# Designing a minibinder for an Anaeroplasma transferase-like protein

The target is a phosphopantetheine–protein transferase-like protein from Anaeroplasma, possibly a single domain of it. Its site includes a loop running into a helix, with charged and hydrophobic side chains intermixed, and a separate, largely polar edge.

Target sequence: MITLYIYTTDQVKEVELPKNLDEHCNKYTHSVTKSLSRYSYYLLQGKLAKSGYDPKLITFDAKGKGTHPHISFSLSHSKDYIVIAISEASVGVDVEEIVIDEKLNLAAKILTDEEYEIFDRKLDKNGYLTEKWTLKEAFGKFLGIGLTNSVLMTTVEGFSLNVKGAVVSVYPKQPVKMYYNEREIS

The starting binder has 64 residues and three helices: MKKNKDLSPEEREANRRFQKWAIAKYIEGAESKEKEEALKKLYKEAEEDKLEAVDFIEKLARLS

Predicted structure:
Amino acid sequence: MITLYIYTTDQVKEVELPKNLDEHCNKYTHSVTKSLSRYSYYLLQGKLAKSGYDPKLITFDAKGKGTHPHISFSLSHSKDYIVIAISEASVGVDVEEIVIDEKLNLAAKILTDEEYEIFDRKLDKNGYLTEKWTLKEAFGKFLGIGLTNSVLMTTVEGFSLNVKGAVVSVYPKQPVKMYYNEREIS
Amino acid sequence: MKKNKDLSPEEREANRRFQKWAIAKYIEGAESKEKEEALKKLYKEAEEDKLEAVDFIEKLARLS
């Protein structure tokens, strides 16, 4: 089972973090991203602590991926959303506003042949492109290898949810317990 | 995949917008000054309509 927390960015504020999280988040040079990342880890560390997992055990690899030895998590943020996925097994999450234009010639490079046939027939092409992009980003996070050609050319079997103006995608495809601003929506 | 010169104006603009959007997301997430500057250089190539689709995917994956 995956637990998915969705927050709107209008609640982001200055927070204090444990040293390990503070040092990681302070590497961001872009101030808005730093604030979103700091608040995302503030929320995460609270959820982990409540479940009996010590947030001080979170470490970061050379690509900035955070891991805990006893629980899996994935974080993503966009202009309007913060998303946090927590699972006992590996998990990836991604969120993006629906901004990818359907006239994108690159669609053939980011969709498999099967996905492209569906895309060509879709009424909401922009939503479909955003859904597939976020699924592949989530899958790349799950694998720990990021967005590669092999990831892009995989038909990713994950879970996607439309929120206002955005798509949230989670990998792998499992039952998801979902919260929106702390209120269960699953 | 078509070269930029063989795309319609609408296709070129859509590709340019997507490239800029995707690279900007990675710029925002850059954890070092060196990675940020490399991504900004790539963004400028996309902005100037000088970034071919094949180069974009490979370069972005290397920097991500």

All structures and outcomes here come from computation, and none has been checked by experiment. Each variant is compared with the reference, the best design up to that point. Substitutions are always in the binder.

## The third helix and the polar edge

Problem. Val54Ala and Ala61Ser alter the third helix, where Val54 has no steady contact and Ala61 grazes target Leu147. Is the pair a predicted upgrade?

Solution. Yes, a predicted upgrade, and it becomes the reference. Ala54 brushes target Lys109, while Ser61 hydrogen-bonds to the Leu147 backbone. The added hydroxyl may explain the gain, though neither substitution is tested alone.

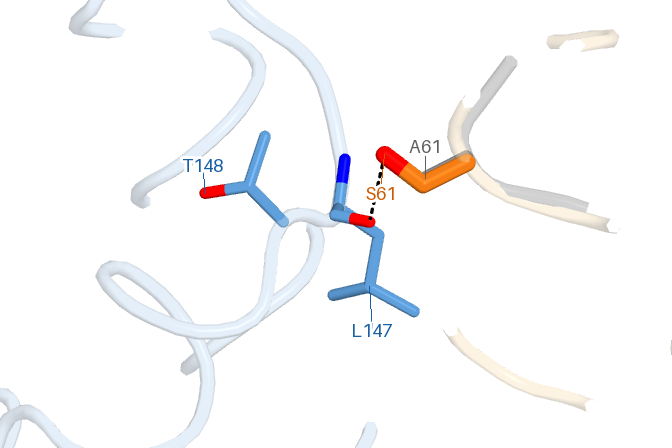
Ala61Ser near target Leu147 and Thr148, with the old side chain gray, the new one orange and target residues blue. Throughout, dashed lines are the polar contacts of just the one model drawn; only those that persist from model to model count as bonds in the text.

Problem. Gln19Met replaces a first-helix residue resting on target Leu106, and Glu31Gln a loop residue that packs against and hydrogen-bonds to target Tyr28. Would they tighten or loosen the modelled grip?

Solution. Tighten it, in the model, so both are kept. Met19 offers Leu106 a more hydrophobic partner. Gln31 packs on target Lys27 and Tyr28 and bonds to the His24 backbone, plausibly because an amide can donate a hydrogen bond where a carboxylate cannot.

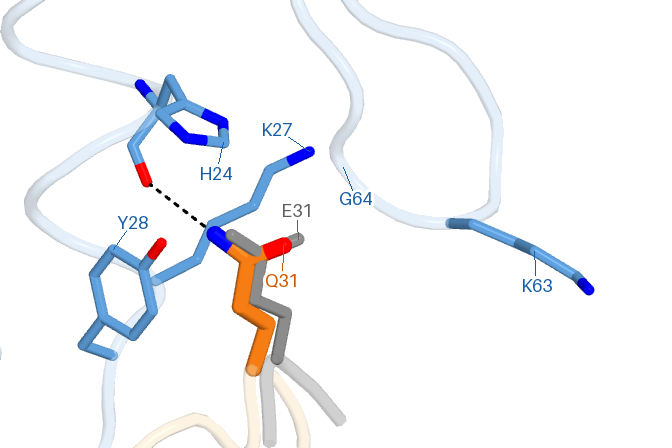
Glu31Gln beside target His24, Lys27 and Tyr28.

Problem. Arg17His changes the first helix's salt-bridge partner for target Asp101, and Gln31Ala the residue bonded to target His24. Would they be worth keeping for binding purposes?

Solution. No, predicted binding declines sharply. His17 hardly reaches Asp101, and Ala31 retains only its Tyr28 packing. Both side chains are probably too short for the former polar contacts.

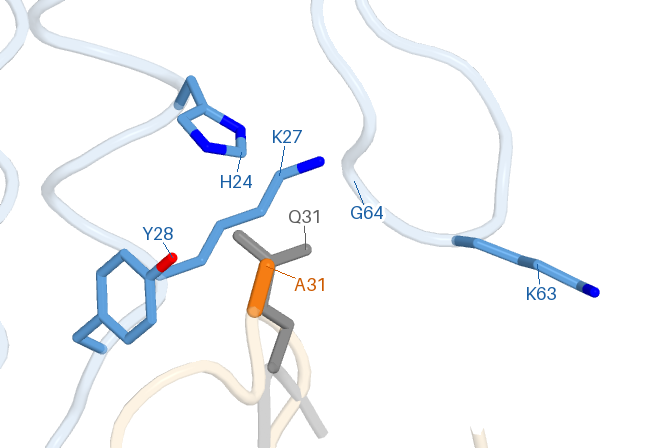
Gln31Ala beside target His24, Lys27 and Tyr28.

Problem. Glu28Gly removes a first-helix side chain lying on target His30, while Gln31Phe replaces the amide bonded to His24. Do they strengthen or weaken the complex?

Solution. They weaken the modelled complex and are dropped. Gly28 keeps its backbone bond to target Thr33 but leaves His30. Phe31 packs on target His24, Lys27, Tyr28 and Gly64, which apparently cannot repay the lost hydrogen bond and His30 contact.

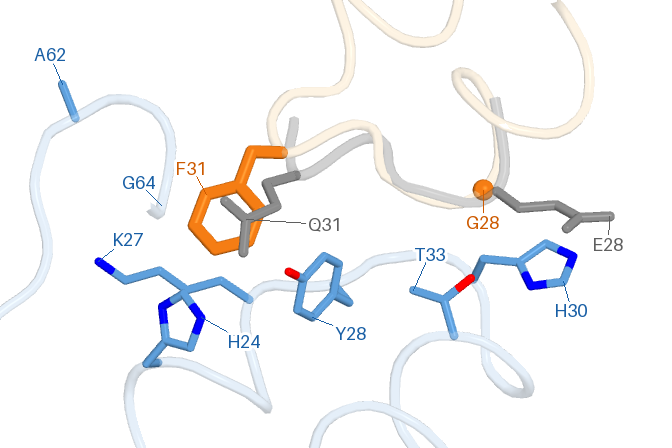
Gln31Phe and Glu28Gly with target His24, Tyr28, His30 and Thr33.

Problem. In the third helix, Phe56 packs on target Leu106, and Ile57 on target Lys109, Asn149 and Leu152. Assess whether Phe56Gln with Ile57Leu damages binding.

Solution. It does; predicted binding suffers greatly. Gln56 has no steady contact, Leu57 settles on target Trp133 and Leu152, and the binder shifts. Losing the ring or moving the side-chain branch may disturb how this helix sits.

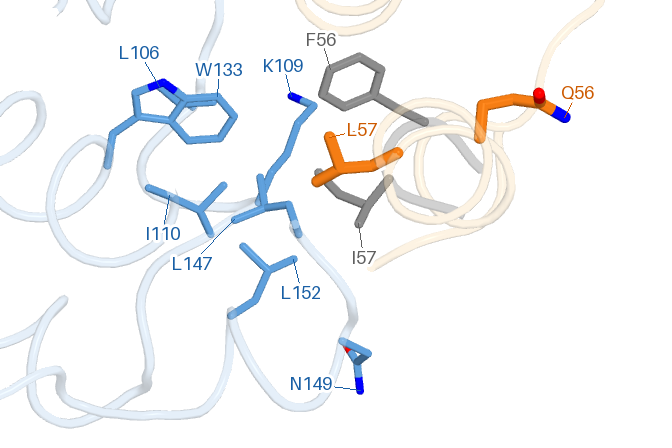
Ile57Leu and Phe56Gln near target Leu106, Trp133 and Leu152.

Problem. Ala53Gly trims a third-helix residue packed on target Leu106, and Ser64Ile enlarges the final residue, which skims target Lys63. Is the pair harmful or helpful?

Solution. Helpful, by prediction, and this is the new reference. Gly53 only brushes target Leu106 and Lys109, Ile64 only brushes Lys63 and Leu147, and binder Ser61 loses its hydrogen bond. The contacts do not explain the gain.

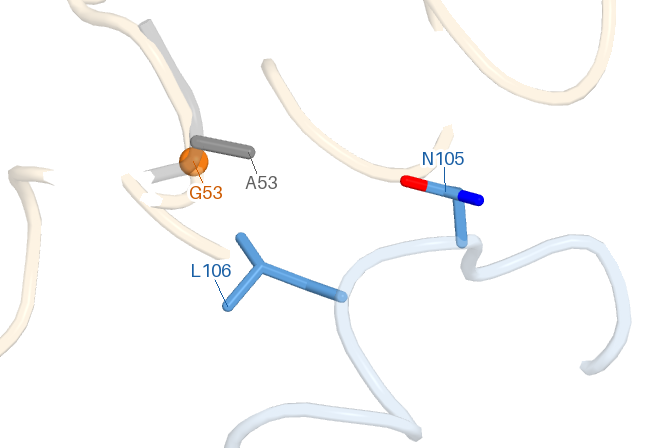
Ala53Gly near target Asn105 and Leu106.

## The first helix and the loop after it

Problem. Phe18 nests among target Ile100, Leu104, Leu106 and Trp133, while Gln31 hydrogen-bonds to target His24. Is Phe18Leu with Gln31Arg an upgrade?

Solution. No, a large predicted downgrade. Leu18 no longer reaches Ile100 or Trp133. Arg31 preserves the His24 bonds but brings positive charge close to target Lys27. An underfilled hydrophobic patch and charge repulsion could both contribute.

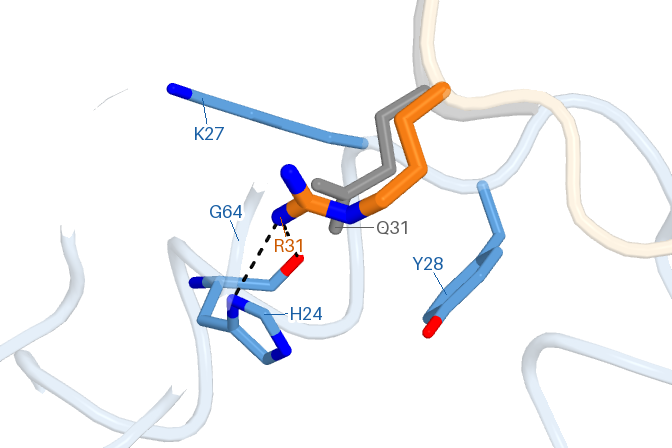
Gln31Arg beside target His24, Lys27 and Tyr28.

Problem. Asn15 hydrogen-bonds to the backbone of target Asn105 and Leu106, and Glu28 lies on target His30. Would Asn15Ala with Glu28Gln tighten or loosen the grip?

Solution. Loosen it considerably, the model predicts. Gln28 reproduces the glutamate's contacts, whereas Ala15 merely packs on Leu106. The likelier cause is therefore losing the amide that fastens the helix to the target's backbone.

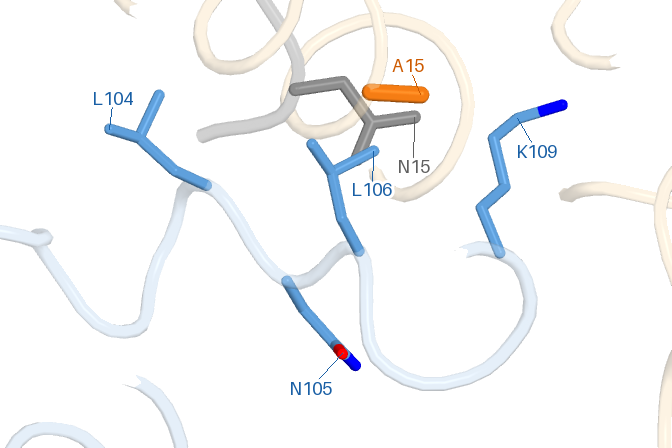
Asn15Ala beside target Asn105 and Leu106.

Problem. Asn15Glu puts a charge at that backbone-binding position, and Glu36Leu replaces a second-helix residue hydrogen-bonded to target Thr29. Would they be worth adopting?

Solution. No, computed binding declines. Glu15 bonds to target Asn105 and the Leu106 backbone but loses the Asn105 backbone, and Leu36 only grazes Thr29. A longer, charged side chain may fit position 15 less exactly than asparagine.

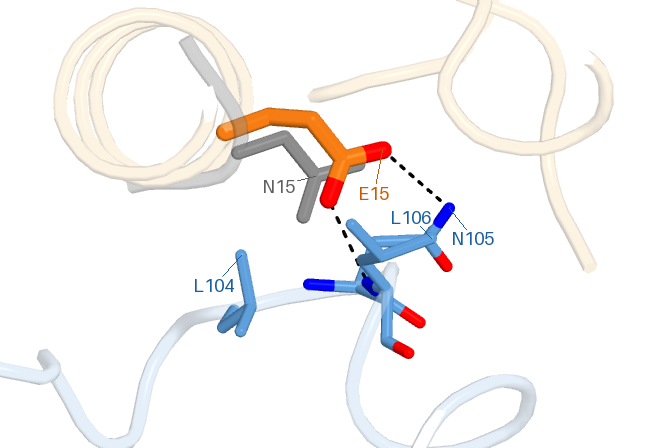
Asn15Glu beside target Leu104, Asn105 and Leu106.

Problem. Glu11 packs on target Asn105, and Ala30, in the loop, pairs backbone to backbone with target Thr29. Do Glu11Arg and Ala30Leu strengthen or weaken the complex?

Solution. They are predicted to weaken it greatly. Leu30 keeps the backbone pairing, but Arg11 finds no steady partner. The binder shifts, and its Met1, Leu7 and Glu10 lose their contacts. Charge reversal near target Lys103 and Lys109 is one possible cause.

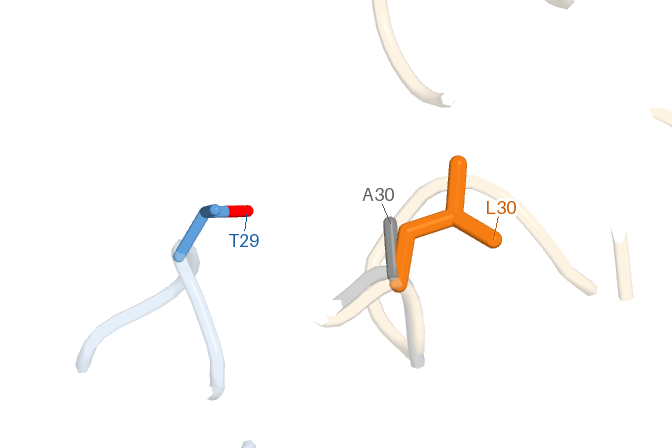
Ala30Leu beside target Thr29.

Problem. Glu10 rests on target Lys103, and Ala14 on target Asp101 and Lys103. Assess whether Glu10Asp with Ala14Val damages binding.

Solution. It does; modelled binding suffers badly. Asp10 loses contact, Val14 packs on target Leu104 and Asn105 instead, and binder Asn15 lets go of Leu106. The branched valine may be too bulky for this close approach.

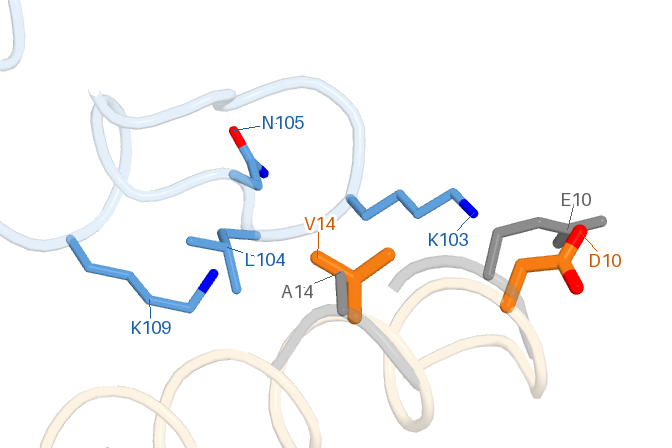
Ala14Val and Glu10Asp near target Lys103, Leu104 and Asn105, with the old binder laid onto the new pose.

Problem. Glu11Val changes a residue lying on target Asn105, and Gln31Asp the hydrogen-bond partner of target His24. Is the pair harmful or helpful?

Solution. Very harmful, according to the prediction. Val11 still packs on Asn105, but Asp31 loses the His24 bonds and only skims target Lys27, Lys63 and Gly64. Opposite charge alone seems no replacement for glutamine's reach and hydrogen bonding.

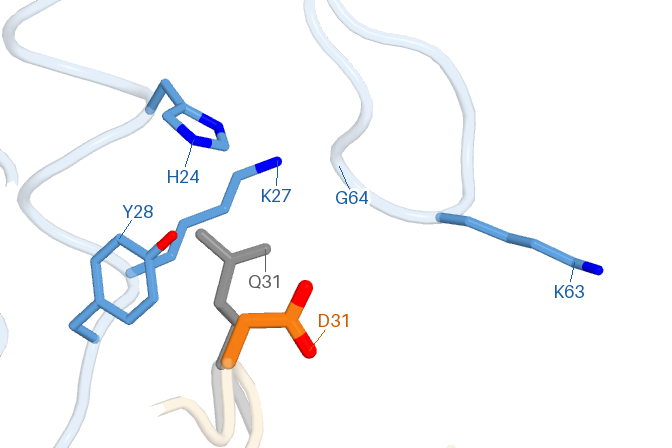
Gln31Asp among target His24, Lys27, Lys63 and Gly64.

## The hydrophobic face

Problem. Met19 covers target Leu106, and Ile57 packs on target Thr148, Asn149 and Leu152. Is Met19Val with Ile57Lys an upgrade?

Solution. No, a steep downgrade in the model. Neither new residue holds a steady contact, and the binder moves. Valine probably lacks the reach, while lysine's charge is a poor match for Leu152.

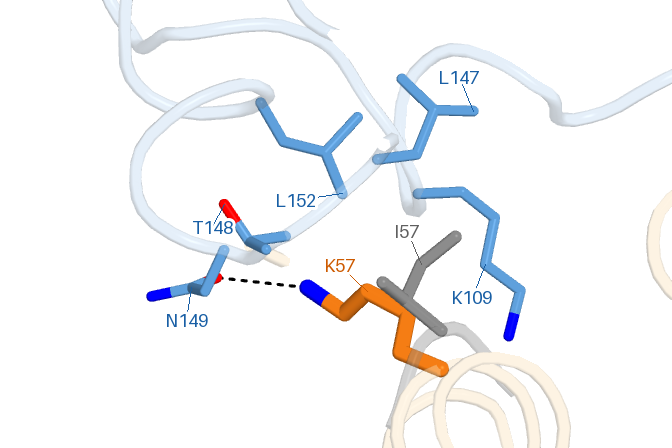
Ile57Lys near target Thr148, Asn149 and Leu152.

Problem. Trp21Lys replaces a first-helix ring spread across target Glu96, Val99, Ile100 and Trp133. Ala54Val restores the original residue at a position grazing target Lys109. Would they tighten or loosen the grip?

Solution. They are expected to loosen it. Val54 still only grazes Lys109. Lys21 forms a salt bridge with Glu96 and keeps Val99 but abandons Ile100 and Trp133, suggesting that broad packing is worth more here than a charge pair.

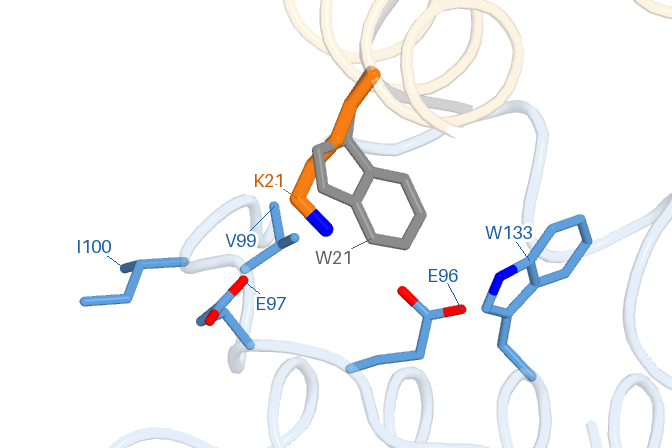
Trp21Lys near target Glu96, Val99, Ile100 and Trp133.

## The amino-terminal end and the acidic residues

Problem. Leu7, in the opening loop, packs on target Asn105, and Phe56 now just brushes target Leu106. Would Leu7Ile with Phe56Tyr be worth keeping?

Solution. No, predicted binding falls steeply. Neither replacement makes steady contact, and binder Met1, Glu10 and Ala14 lose contacts too. These modest changes may upset the binder's own packing, although the contacts cannot establish that.

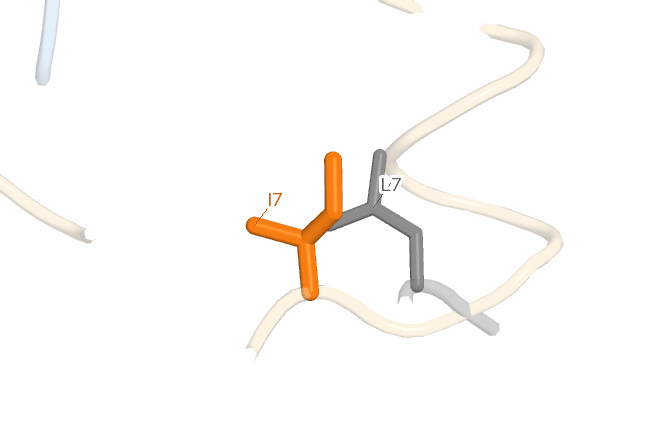
Leu7Ile, with the old binder laid onto the new pose and no target residue close enough to draw.

Problem. Glu10 packs on target Lys103, while Arg17 only skims target Asp101 in this reference. Do Glu10Phe and Arg17Lys strengthen or weaken the complex?

Solution. They weaken the computed complex markedly. Lys17 skims Asp101 as before, Phe10 hardly meets Lys103, and binder Met1 and Leu7 lose their contacts. A neutral ring may suit this lysine less well than an acid does.

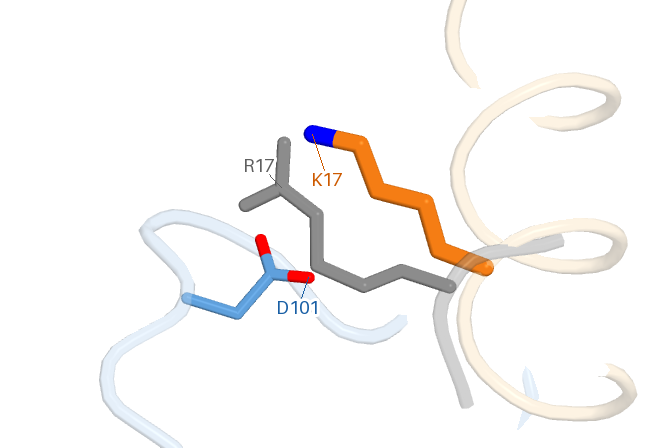
Arg17Lys beside target Asp101.

Problem. Lys2, in the opening loop, lightly touches target Asn105, as Arg17 does Asp101. Assess whether Lys2Ser with Arg17Lys damages binding.

Solution. It doesn't; predicted binding is about the same, and the reference stands. Neither new residue has a steady contact, but little was there to lose. Tolerance of Arg17Lys here points to Glu10Phe as the main trouble in the preceding variant.

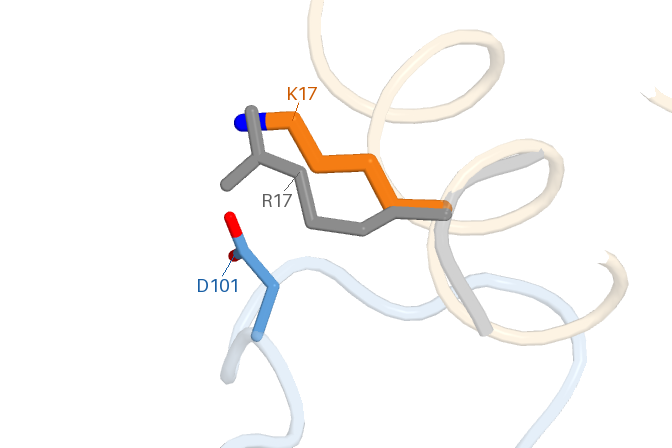
Arg17Lys near target Asp101.

Problem. Lys25, in the first helix, forms a salt bridge with target Glu96, and Glu36 hydrogen-bonds to target Thr29. Is Lys25Arg with Glu36Ser harmful or helpful?

Solution. Helpful, the model indicates, and both are kept. Arg25 retains the bridge, packs on Glu96 and bonds to the target's His77 backbone, probably because its broad guanidinium group can serve several partners. Ser36 only brushes Thr29, but binder Ala30 gains a further backbone bond to it.

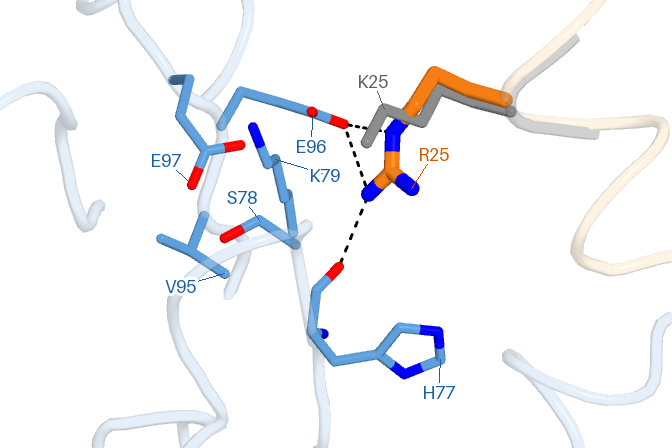
Lys25Arg near target His77 and Glu96.

## What the target asks of a binder

This last variant is the best overall and is predicted to bind far better than the start, with a confidently modelled interface. It carries Gln19Met, Lys25Arg, Glu31Gln, Glu36Ser, Ala53Gly, Val54Ala, Ala61Ser and Ser64Ile.

Final sequence: MKKNKDLSPEEREANRRFMKWAIARYIEGAQSKEKSEALKKLYKEAEEDKLEGADFIEKLSRLI

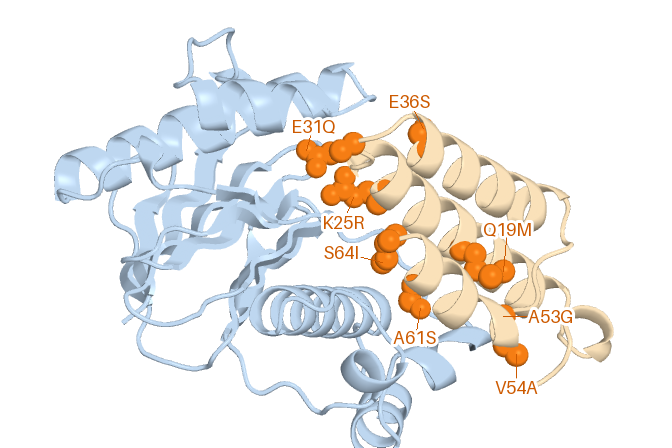
The final complex, with the target pale blue, the binder pale orange and side chains that differ from the start as orange spheres.

Because substitutions came in pairs, preferences at single positions are inferences. The predictions favor a first helix with large aromatics, Phe18 and Trp21, over target Ile100 and Trp133, and Met19 on target Leu106. Binder Ile57 adds hydrophobic packing against target Leu152.

Around that core they favor polar groups that reach the target's backbone: Asn15 at Asn105 and Leu106, Arg25 at His77 while it bridges to Glu96, and Gln31 at His24. They also favor a small residue at binder position 14 and glutamates at 10 and 11, while positions 2 and 36 seem more forgiving.

The predictions argue against shrinking the aromatics, replacing the amides at 15 and 31, or putting a charge at 57. Even conservative changes call for caution at binder Leu7 and Phe56, whose modest contacts may understate their roles.